Designing a nanobody against a DUF3368 domain-containing protein

An arginine stood near the very start of the target chain, its long, positively charged side chain in a loop beside a patch of leucines. The target was a DUF3368 domain-containing protein from Gammaproteobacteria, and the binder was a 116-residue nanobody, numbered sequentially rather than by an antibody scheme. Nothing was measured in a lab: every structure and every effect came from computational prediction.

Target sequence: MKRVTLIIPDAGPLISLGKVNRLDILLKLDLPIYIIDQVYFEVTREPAYQDAQIIKQFVKAYPEQVKIVETQVGHLASLEREHNSSARQRQLGDAAITDFLSNQLHEIVKSSEPVLLLFEDTDLTKMNIVLRGNVHLLSTKALLIGMENIGLIESEATVWEAIIASGRKPSNEILDKPAPAIYGGSYWQGSAKKGSQRRLEKTD

Starting binder: QVQLVESGGGLVQPGGRLRLSCAASGFIRGILSVQWYRQSPGTERELVAAIIIFIGRTDYGDSVKGRFTISRDNAKTTVYLEMNSLKPEDTATYYCSATVGSTEYWGRGTQVTVSS

In silico complex, binder last:
């Protein structure tokens, strides 16, 4: 019986892997890759950037595994840009990801099926961890460690060092943050130390 | 292509313990997770335990939580299910499965019988 799992990369992982020409790493899990429409726009809006060109080529080269997913937020953002040449510079990628997770994800995967949300910004993790118990938040560093753990890349460190050498400064946090309010009702309960946070709150 | 072979089943008295093994061979790179399922005659197959190797997490069915433990060896070729405090209702054929991408591979099963 097949289990469906989905990869949703935020802008950070796309840019970091794009800068080192290692977007192939995302394909190695042999899972569907959904790039949210507003995230795709943001990482490709400056065509002079080499990583923007590489990301575009990646999406075009692998249409069976990599899909751009439309959202209400992304659609409205696109319309706003067409009507207003001085459109606001708010980062709407996070809002479009939240829109997808809240309003569209349940039509694609069951609540018991794991979904991997890839990120590099800790503020995004605070927003996203409240939405669903089956969404696992992985940093770029955690992704690379996991890929090495299952033998799909030889060295996490080699890729990570190339990302740093490219001028990127992603968080080196090894993060797989469960949703604190929702995680307890999910089948994806690991060996996390939930009780230690409670002891910290009860300082005498 | 991955081949899975379960072992360690048998007859045990209530309150006893068993250790099931799921040995993986073939192209074992890229195994995201390994699961144990069980099935009694006339019932649907139920998830017993899972180890999501990629993220290092474990999960358990409610009826076995606290009694069973899933783990993996250091060589990363065998996954174990340690079963403690066994009850007659744990009697079933136990199946190992491995997830690679969107494909699941299955073993042929091993019988566990808990009876006095």
């Amino acid at each position: 019986m097949k289990r469906v799992t989905l990869i949703i990369p935020d802008a950070g992982p796309l840019i970091s892997l794009g800068k080192v020409n290692r977007l192939d790493i995302l394909l190695k899990l042999d899972l569907p890759i959904y790039i949210i429409d507003q995230v795709y726009f943001e990482v490709t809006r400056e065509p002079a950037y080499q990583d923007a060109q590489i990301i575009k080529q990646f999406v075009k080269a692998y249409p069976e595994q990599v899909k751009i997913v439309e959202t209400q937020v992304g659609h409205l953002a696109s319309l706003e840009r067409e009507h207003n040449s001085s459109a606001r510079q708010r980062q709407l990628g996070d809002a479009a990801i939240t829109d997808f997770l809240s309003n569209q994800l349940h039509e694609i995967v069951k609540s018991s099926e794991p979904v991997l949300l890839l990120f590099e910004d800790t503020d995004l993790t605070k927003m996203n961890i409240v939405l669903r118990g089956n969404v696992h938040l992985l940093s770029t560093k955690a992704l690379l460690i996991g890929m090495e753990n299952i033998g799909l890349i030889e060295s996490e460190a080699t890729v990570w060092e190339a990302i740093i050498a490219s001028g990127r400064k992603p968080s080196n946090e090894i993060l797989d943050k469960p949703a604190p309010a929702i995680y307890g009702g999910s089948y994806w309960q690991g060996s996390a130390k939930k009780g230690s946070q409670r002891r910290l709150e009860k300082t005498d | 292509q991955v081949q899975l072979v379960e072992s360690g089943g048998g007859l045990v008295q209530p309150g006893g313990r068993l250790r099931l093994s799921c040995a993986a061979s073939g192209f074992i790179r890229g195994i995201l997770s390994v699961q144990w399922y069980r099935q009694s005659p006339g019932t649907e197959r139920e998830l017993v335990a899972a180890i999501i190797i990629f993220i290092g997490r474990t999960d358990y069915g409610d009826s076995v939580k606290g009694r069973f433990t899933i783990s993996r060896d250091n060589a990363k070729t065998t996954v174990y299910l340690e079963m403690n405090s066994l009850k007659p209702e744990d009697t079933a054929t136990y199946y190992c499965s491995a997830t690679v991408g969107s494909t699941e591979y299955w073993g042929r099963g091993t019988q566990v019988t808990v009876s006095s």

Each round made one mutation in the reference, meaning the best design so far. The starting design, which the model could not place confidently on the target, was the first reference.

Round 1 made G30->Y in CDR1, where the glycine had no reliable contacts. The mutation was predicted to be deleterious and was dropped. The mutant's placement was just as uncertain, so no contact could explain the result.

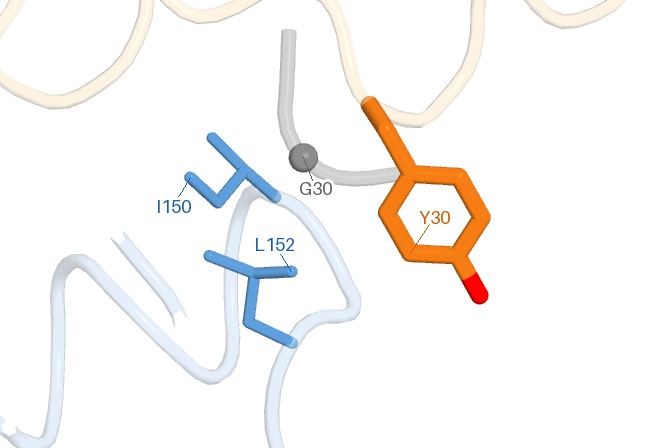
G30->Y near target I150 and L152, with the old side chain gray, the new one orange and target residues blue. These views use one predicted model apiece and draw its polar contacts as dashes; the discussion ignores those that don't recur across predictions.

Round 2 tried T99->Q in CDR3, again with no dependable contacts beforehand. This was predicted to be strongly beneficial and became the reference. The binder now had a credible pose, with Q99 lying against target R3 and hydrogen bonding to the backbone of target V4. Glutamine's longer reach and amide tip probably suited this exposed stretch of main chain.

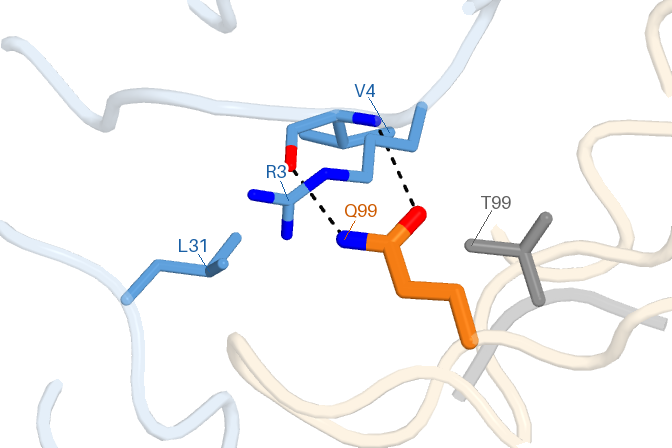
T99->Q with target R3, V4 and L31.

In round 3, Q99->I replaced that glutamine and its contacts with target R3 and V4. The predicted effect was deleterious. Isoleucine still leaned on R3, but the hydrogen bond vanished and the binder shifted, losing contacts with target K2, L31 and P114. Nonpolar contact alone seemed insufficient here.

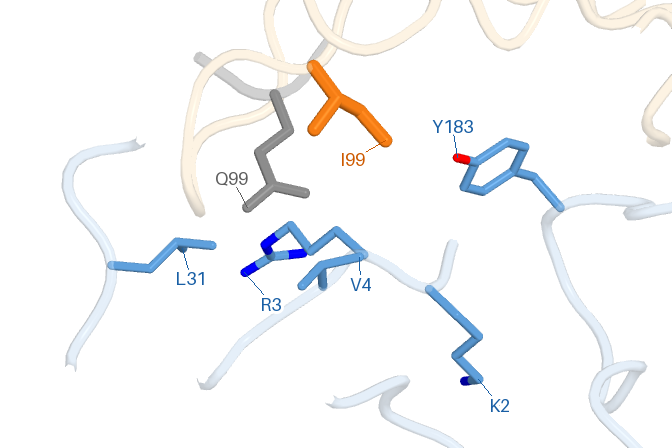
Q99->I with target K2, R3, V4, L31 and Y183.

Round 4 tested Q99->V on the same glutamine. It was predicted to be strongly deleterious, and Q99 stayed. Valine only grazed target R3, and the binder again moved and lost the same contacts elsewhere. Together with threonine and isoleucine, this suggested that short, branched side chains could not reach and bond to the target backbone.

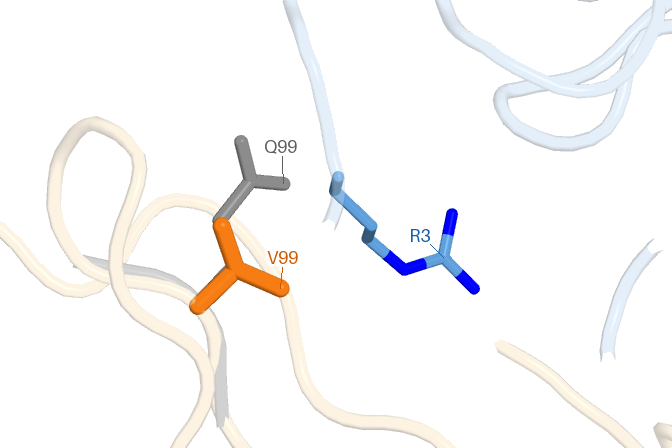
Q99->V with target R3, the old binder laid onto the new pose.

Round 5 made L32->F in CDR1, where leucine had rested on target L31. Predicted to be beneficial, it was carried forward. The ring met target V4, L29 and W188 in a shifted pose. Binder F54 gained a backbone hydrogen bond to target N149, while contacts with target P114, L116 and L138 were lost. The gain may have owed as much to this repositioning as to the ring itself.

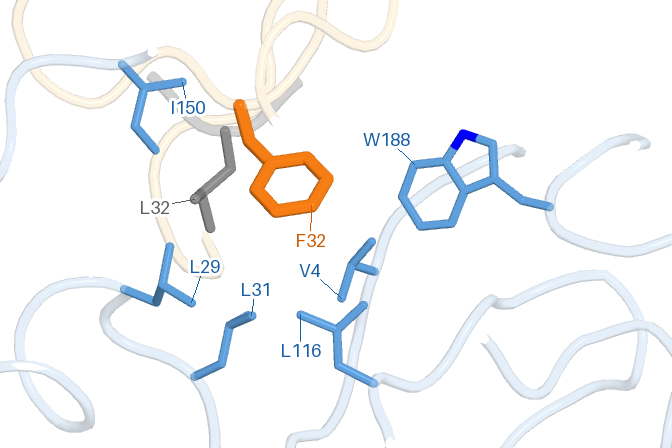
L32->F with target V4, L29, L31, L116, I150 and W188.

Round 6 introduced I55->F in CDR2, whose isoleucine had touched target W188. The mutation was predicted to be beneficial and joined the reference. F55 kept that contact and spread onto target H136, L138 and D176, while binder Y37 gained a hydrogen bond to the backbone of target M1. A broad ring probably covered these strand residues better than isoleucine could.

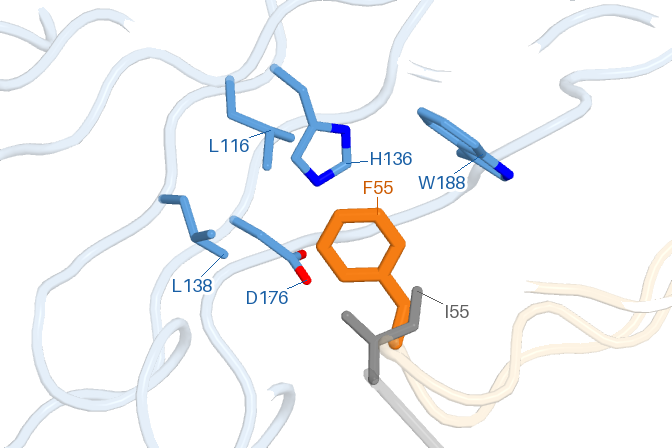
I55->F with target L116, H136, L138, D176 and W188.

In round 7, I52->T changed a CDR2 residue nestled against target Y187 and W188. It was predicted to be deleterious and was discarded. Threonine found no lasting partner, and the binder shifted. New contacts formed with target P178 and the R3 backbone, but binder Y37 lost its hydrogen bond and binder F55 left W188. The smaller, more polar side chain probably gave too little support.

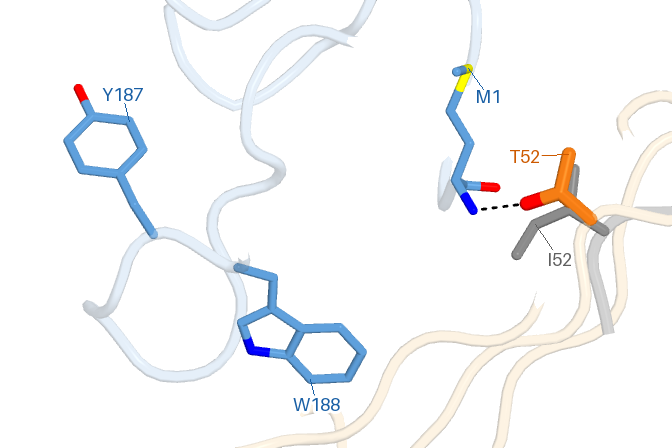
I52->T with target M1, Y187 and W188.

Round 8 tried I53->P in CDR2. The isoleucine had lain against target N149, I150 and L200, with a backbone hydrogen bond to N149. The prediction was deleterious, so I53 remained. Proline kept the hydrogen bond but lost the packing, and the pose moved. Its compact ring likely covered too little surface and may also have constrained the loop.

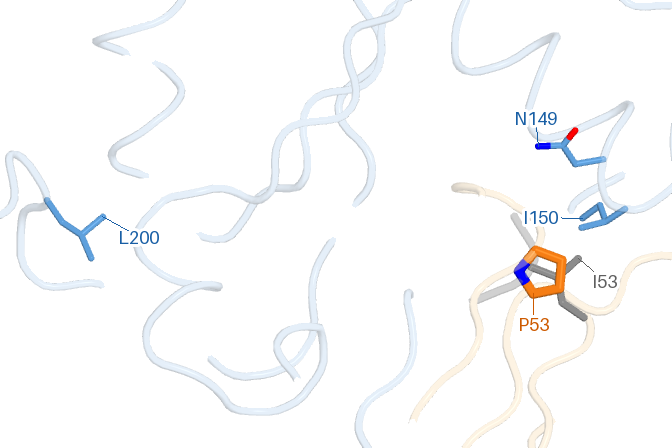
I53->P with target N149, I150 and L200.

Round 9 made G56->V at a CDR2 glycine that only brushed target N149, Q197, R198 and L200. The effect was predicted to be neutral, and the reference stood. Valine merely skimmed N149, suggesting a peripheral position with room to spare.

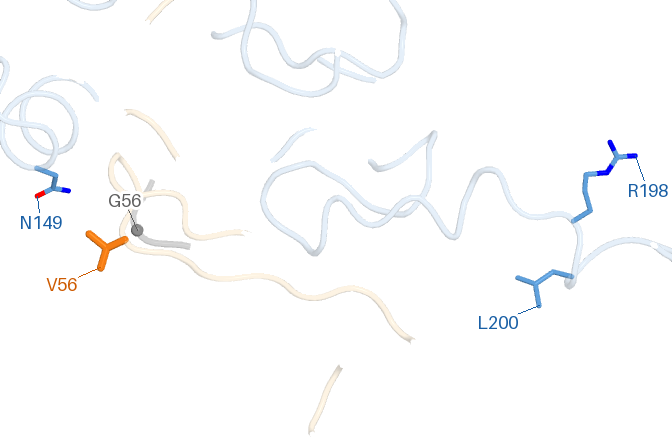
G56->V with target N149, R198 and L200.

Round 10 tested Q35->D in CDR1, where glutamine had made faint contact with target M1 and Y187. This mutation was predicted to be beneficial and was adopted. Aspartate formed a salt bridge with target R3 and a hydrogen bond to the M1 backbone. Binder F32 and I52 now leaned on R3 as well, while binder Q99 stopped packing against it. Binder R57 reached target P178, and binder I52 and F55 left target W188. Pairing a negative charge with the arginine was the likeliest source of the gain.

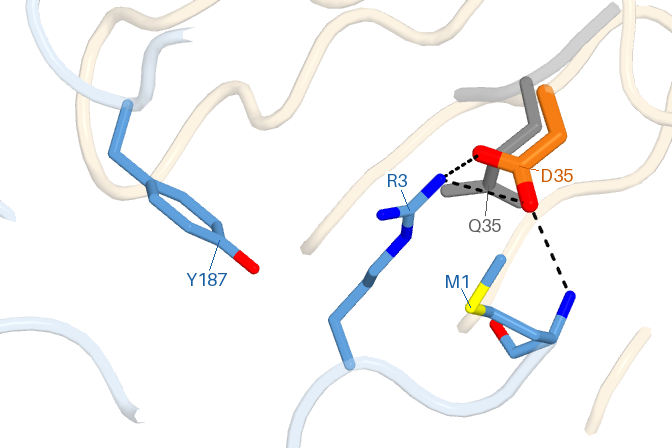
Q35->D with target M1, R3 and Y187.

In round 11, S102->L altered a CDR3 serine whose backbone hydrogen bonded to target K2 and D30. It was predicted to be neutral and was not kept. Leucine lost those bonds but settled against target T5, L31 and P32, apparently an even trade of polar contact for nonpolar.

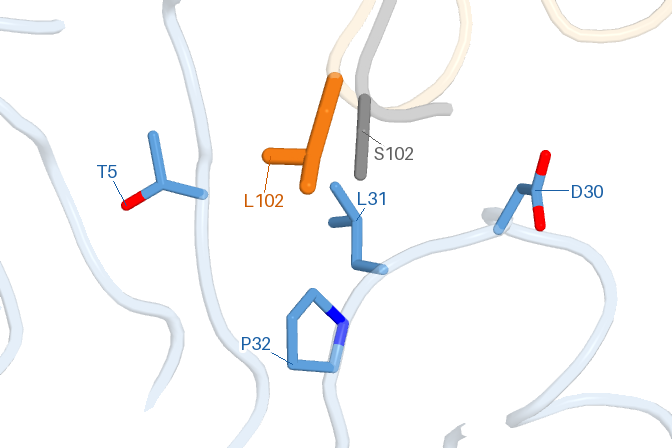
S102->L with target T5, D30, L31 and P32.

Round 12 made F54->Y in CDR2. The phenylalanine had sat among target L29, L138, L143, G146, M147 and I150, its backbone hydrogen bonded to N149. The change was predicted to be deleterious and was rejected. Tyrosine kept all these contacts and added a hydrogen bond to the L143 backbone, although binder I52 lost touch with target R3. Burying a hydroxyl in such a greasy pocket may have cost more than the new bond returned.

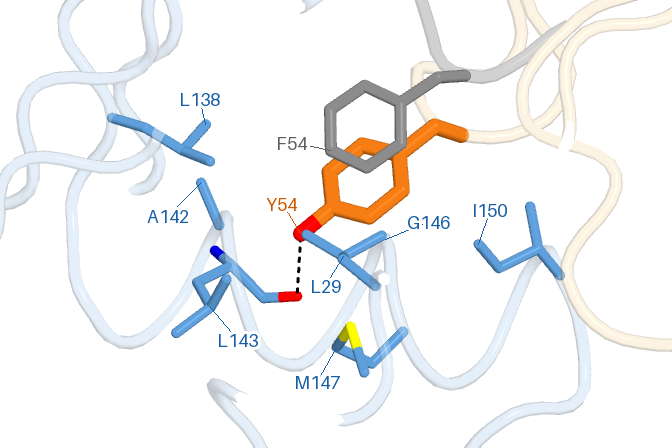
F54->Y with target L29, L138, A142, L143, G146, M147 and I150.

Round 13 tried the reversion F32->L, removing a ring that by then touched target R3, V4 and L29. The predicted effect was neutral, and F32 was retained. Leucine contacted target I150 and binder F55 reached target V4, while binder F54 lost its hydrogen bond to N149. The ring's earlier advantage thus seemed to depend on context, perhaps fading once binder F55 and D35 were present.

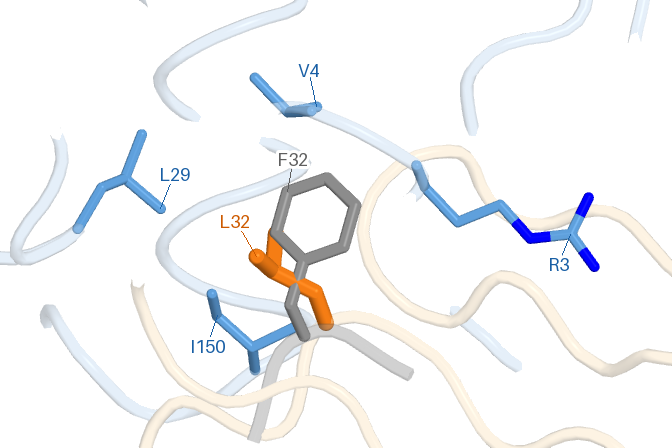
F32->L with target R3, V4, L29 and I150.

Round 14 tested F54->L at the ring in the pocket between target L29 and I150. It was predicted to be neutral, leaving the reference unchanged. Leucine touched only target G146 and I150. Binder F32 moved from target R3 and V4 to L31 and I150, and binder F55 reached V4. These neighbors may have compensated, and the pocket seemed to tolerate a smaller nonpolar group better than an added hydroxyl.

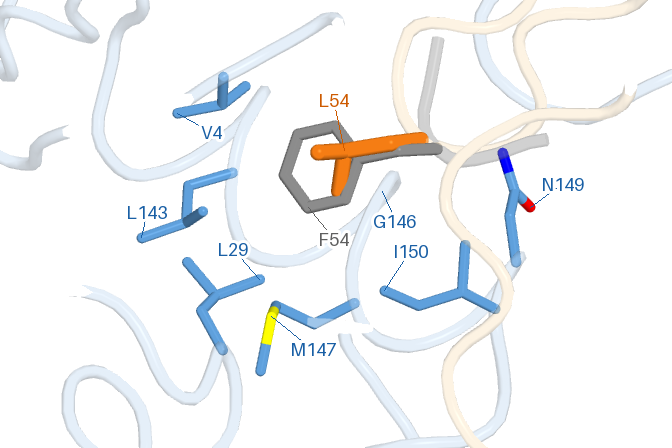
F54->L with target V4, L29, L143, G146, M147, N149 and I150.

In round 15, R57->S replaced a CDR2 arginine that formed a salt bridge with target D176 and rested on P178. This was predicted to be neutral, and R57 stayed. Serine made no persistent contact, and binder F32 lost target L29. The salt bridge apparently added little, perhaps because water competed for its charges.

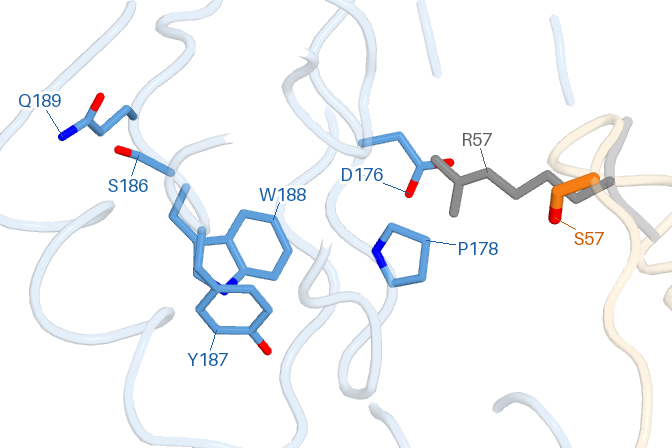
R57->S with target D176, P178, S186, Y187, W188 and Q189.

The best design overall was the one from round 10, carrying T99->Q, L32->F, I55->F and Q35->D. It was predicted to be a large improvement on the start, with a confidently modelled interface.

Final binder: QVQLVESGGGLVQPGGRLRLSCAASGFIRGIFSVDWYRQSPGTERELVAAIIIFFGRTDYGDSVKGRFTISRDNAKTTVYLEMNSLKPEDTATYYCSAQVGSTEYWGRGTQVTVSS

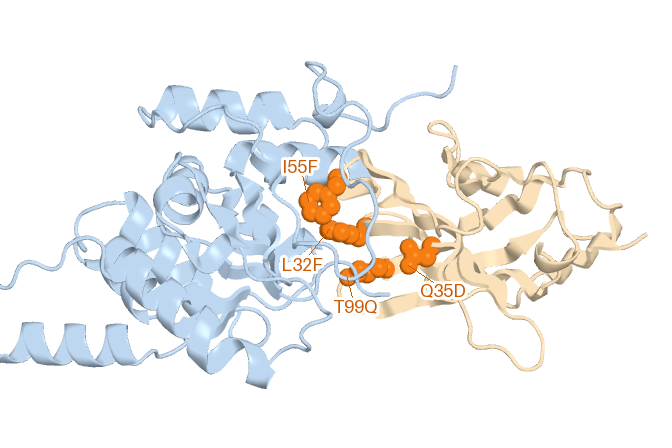
The final complex, with the target pale blue, the binder pale orange and side chains that differ from the start as orange spheres.

The predictions favored a binder that gripped the target's first few residues with polar groups. Binder position 99 wanted glutamine, long enough to hydrogen bond to the backbone of target R3 and V4, and position 35 favored aspartate opposite the charge of R3. Binder Y37 and E104 added bonds to the target M1 backbone, although neither was varied.

Beside this polar grip, the predictions favored nonpolar cover: phenylalanine at binder position 55 over target H136 and L138, phenylalanine or leucine at 54 by the pocket around target G146 and I150, and isoleucine at 52 and 53. Position 32 eventually accepted either phenylalanine or leucine, and positions 56, 57 and 102 tolerated the substitutions tried. The choices to avoid were short, branched residues at 99, threonine at 52, proline at 53, tyrosine at 54 and, less certainly, tyrosine at 30.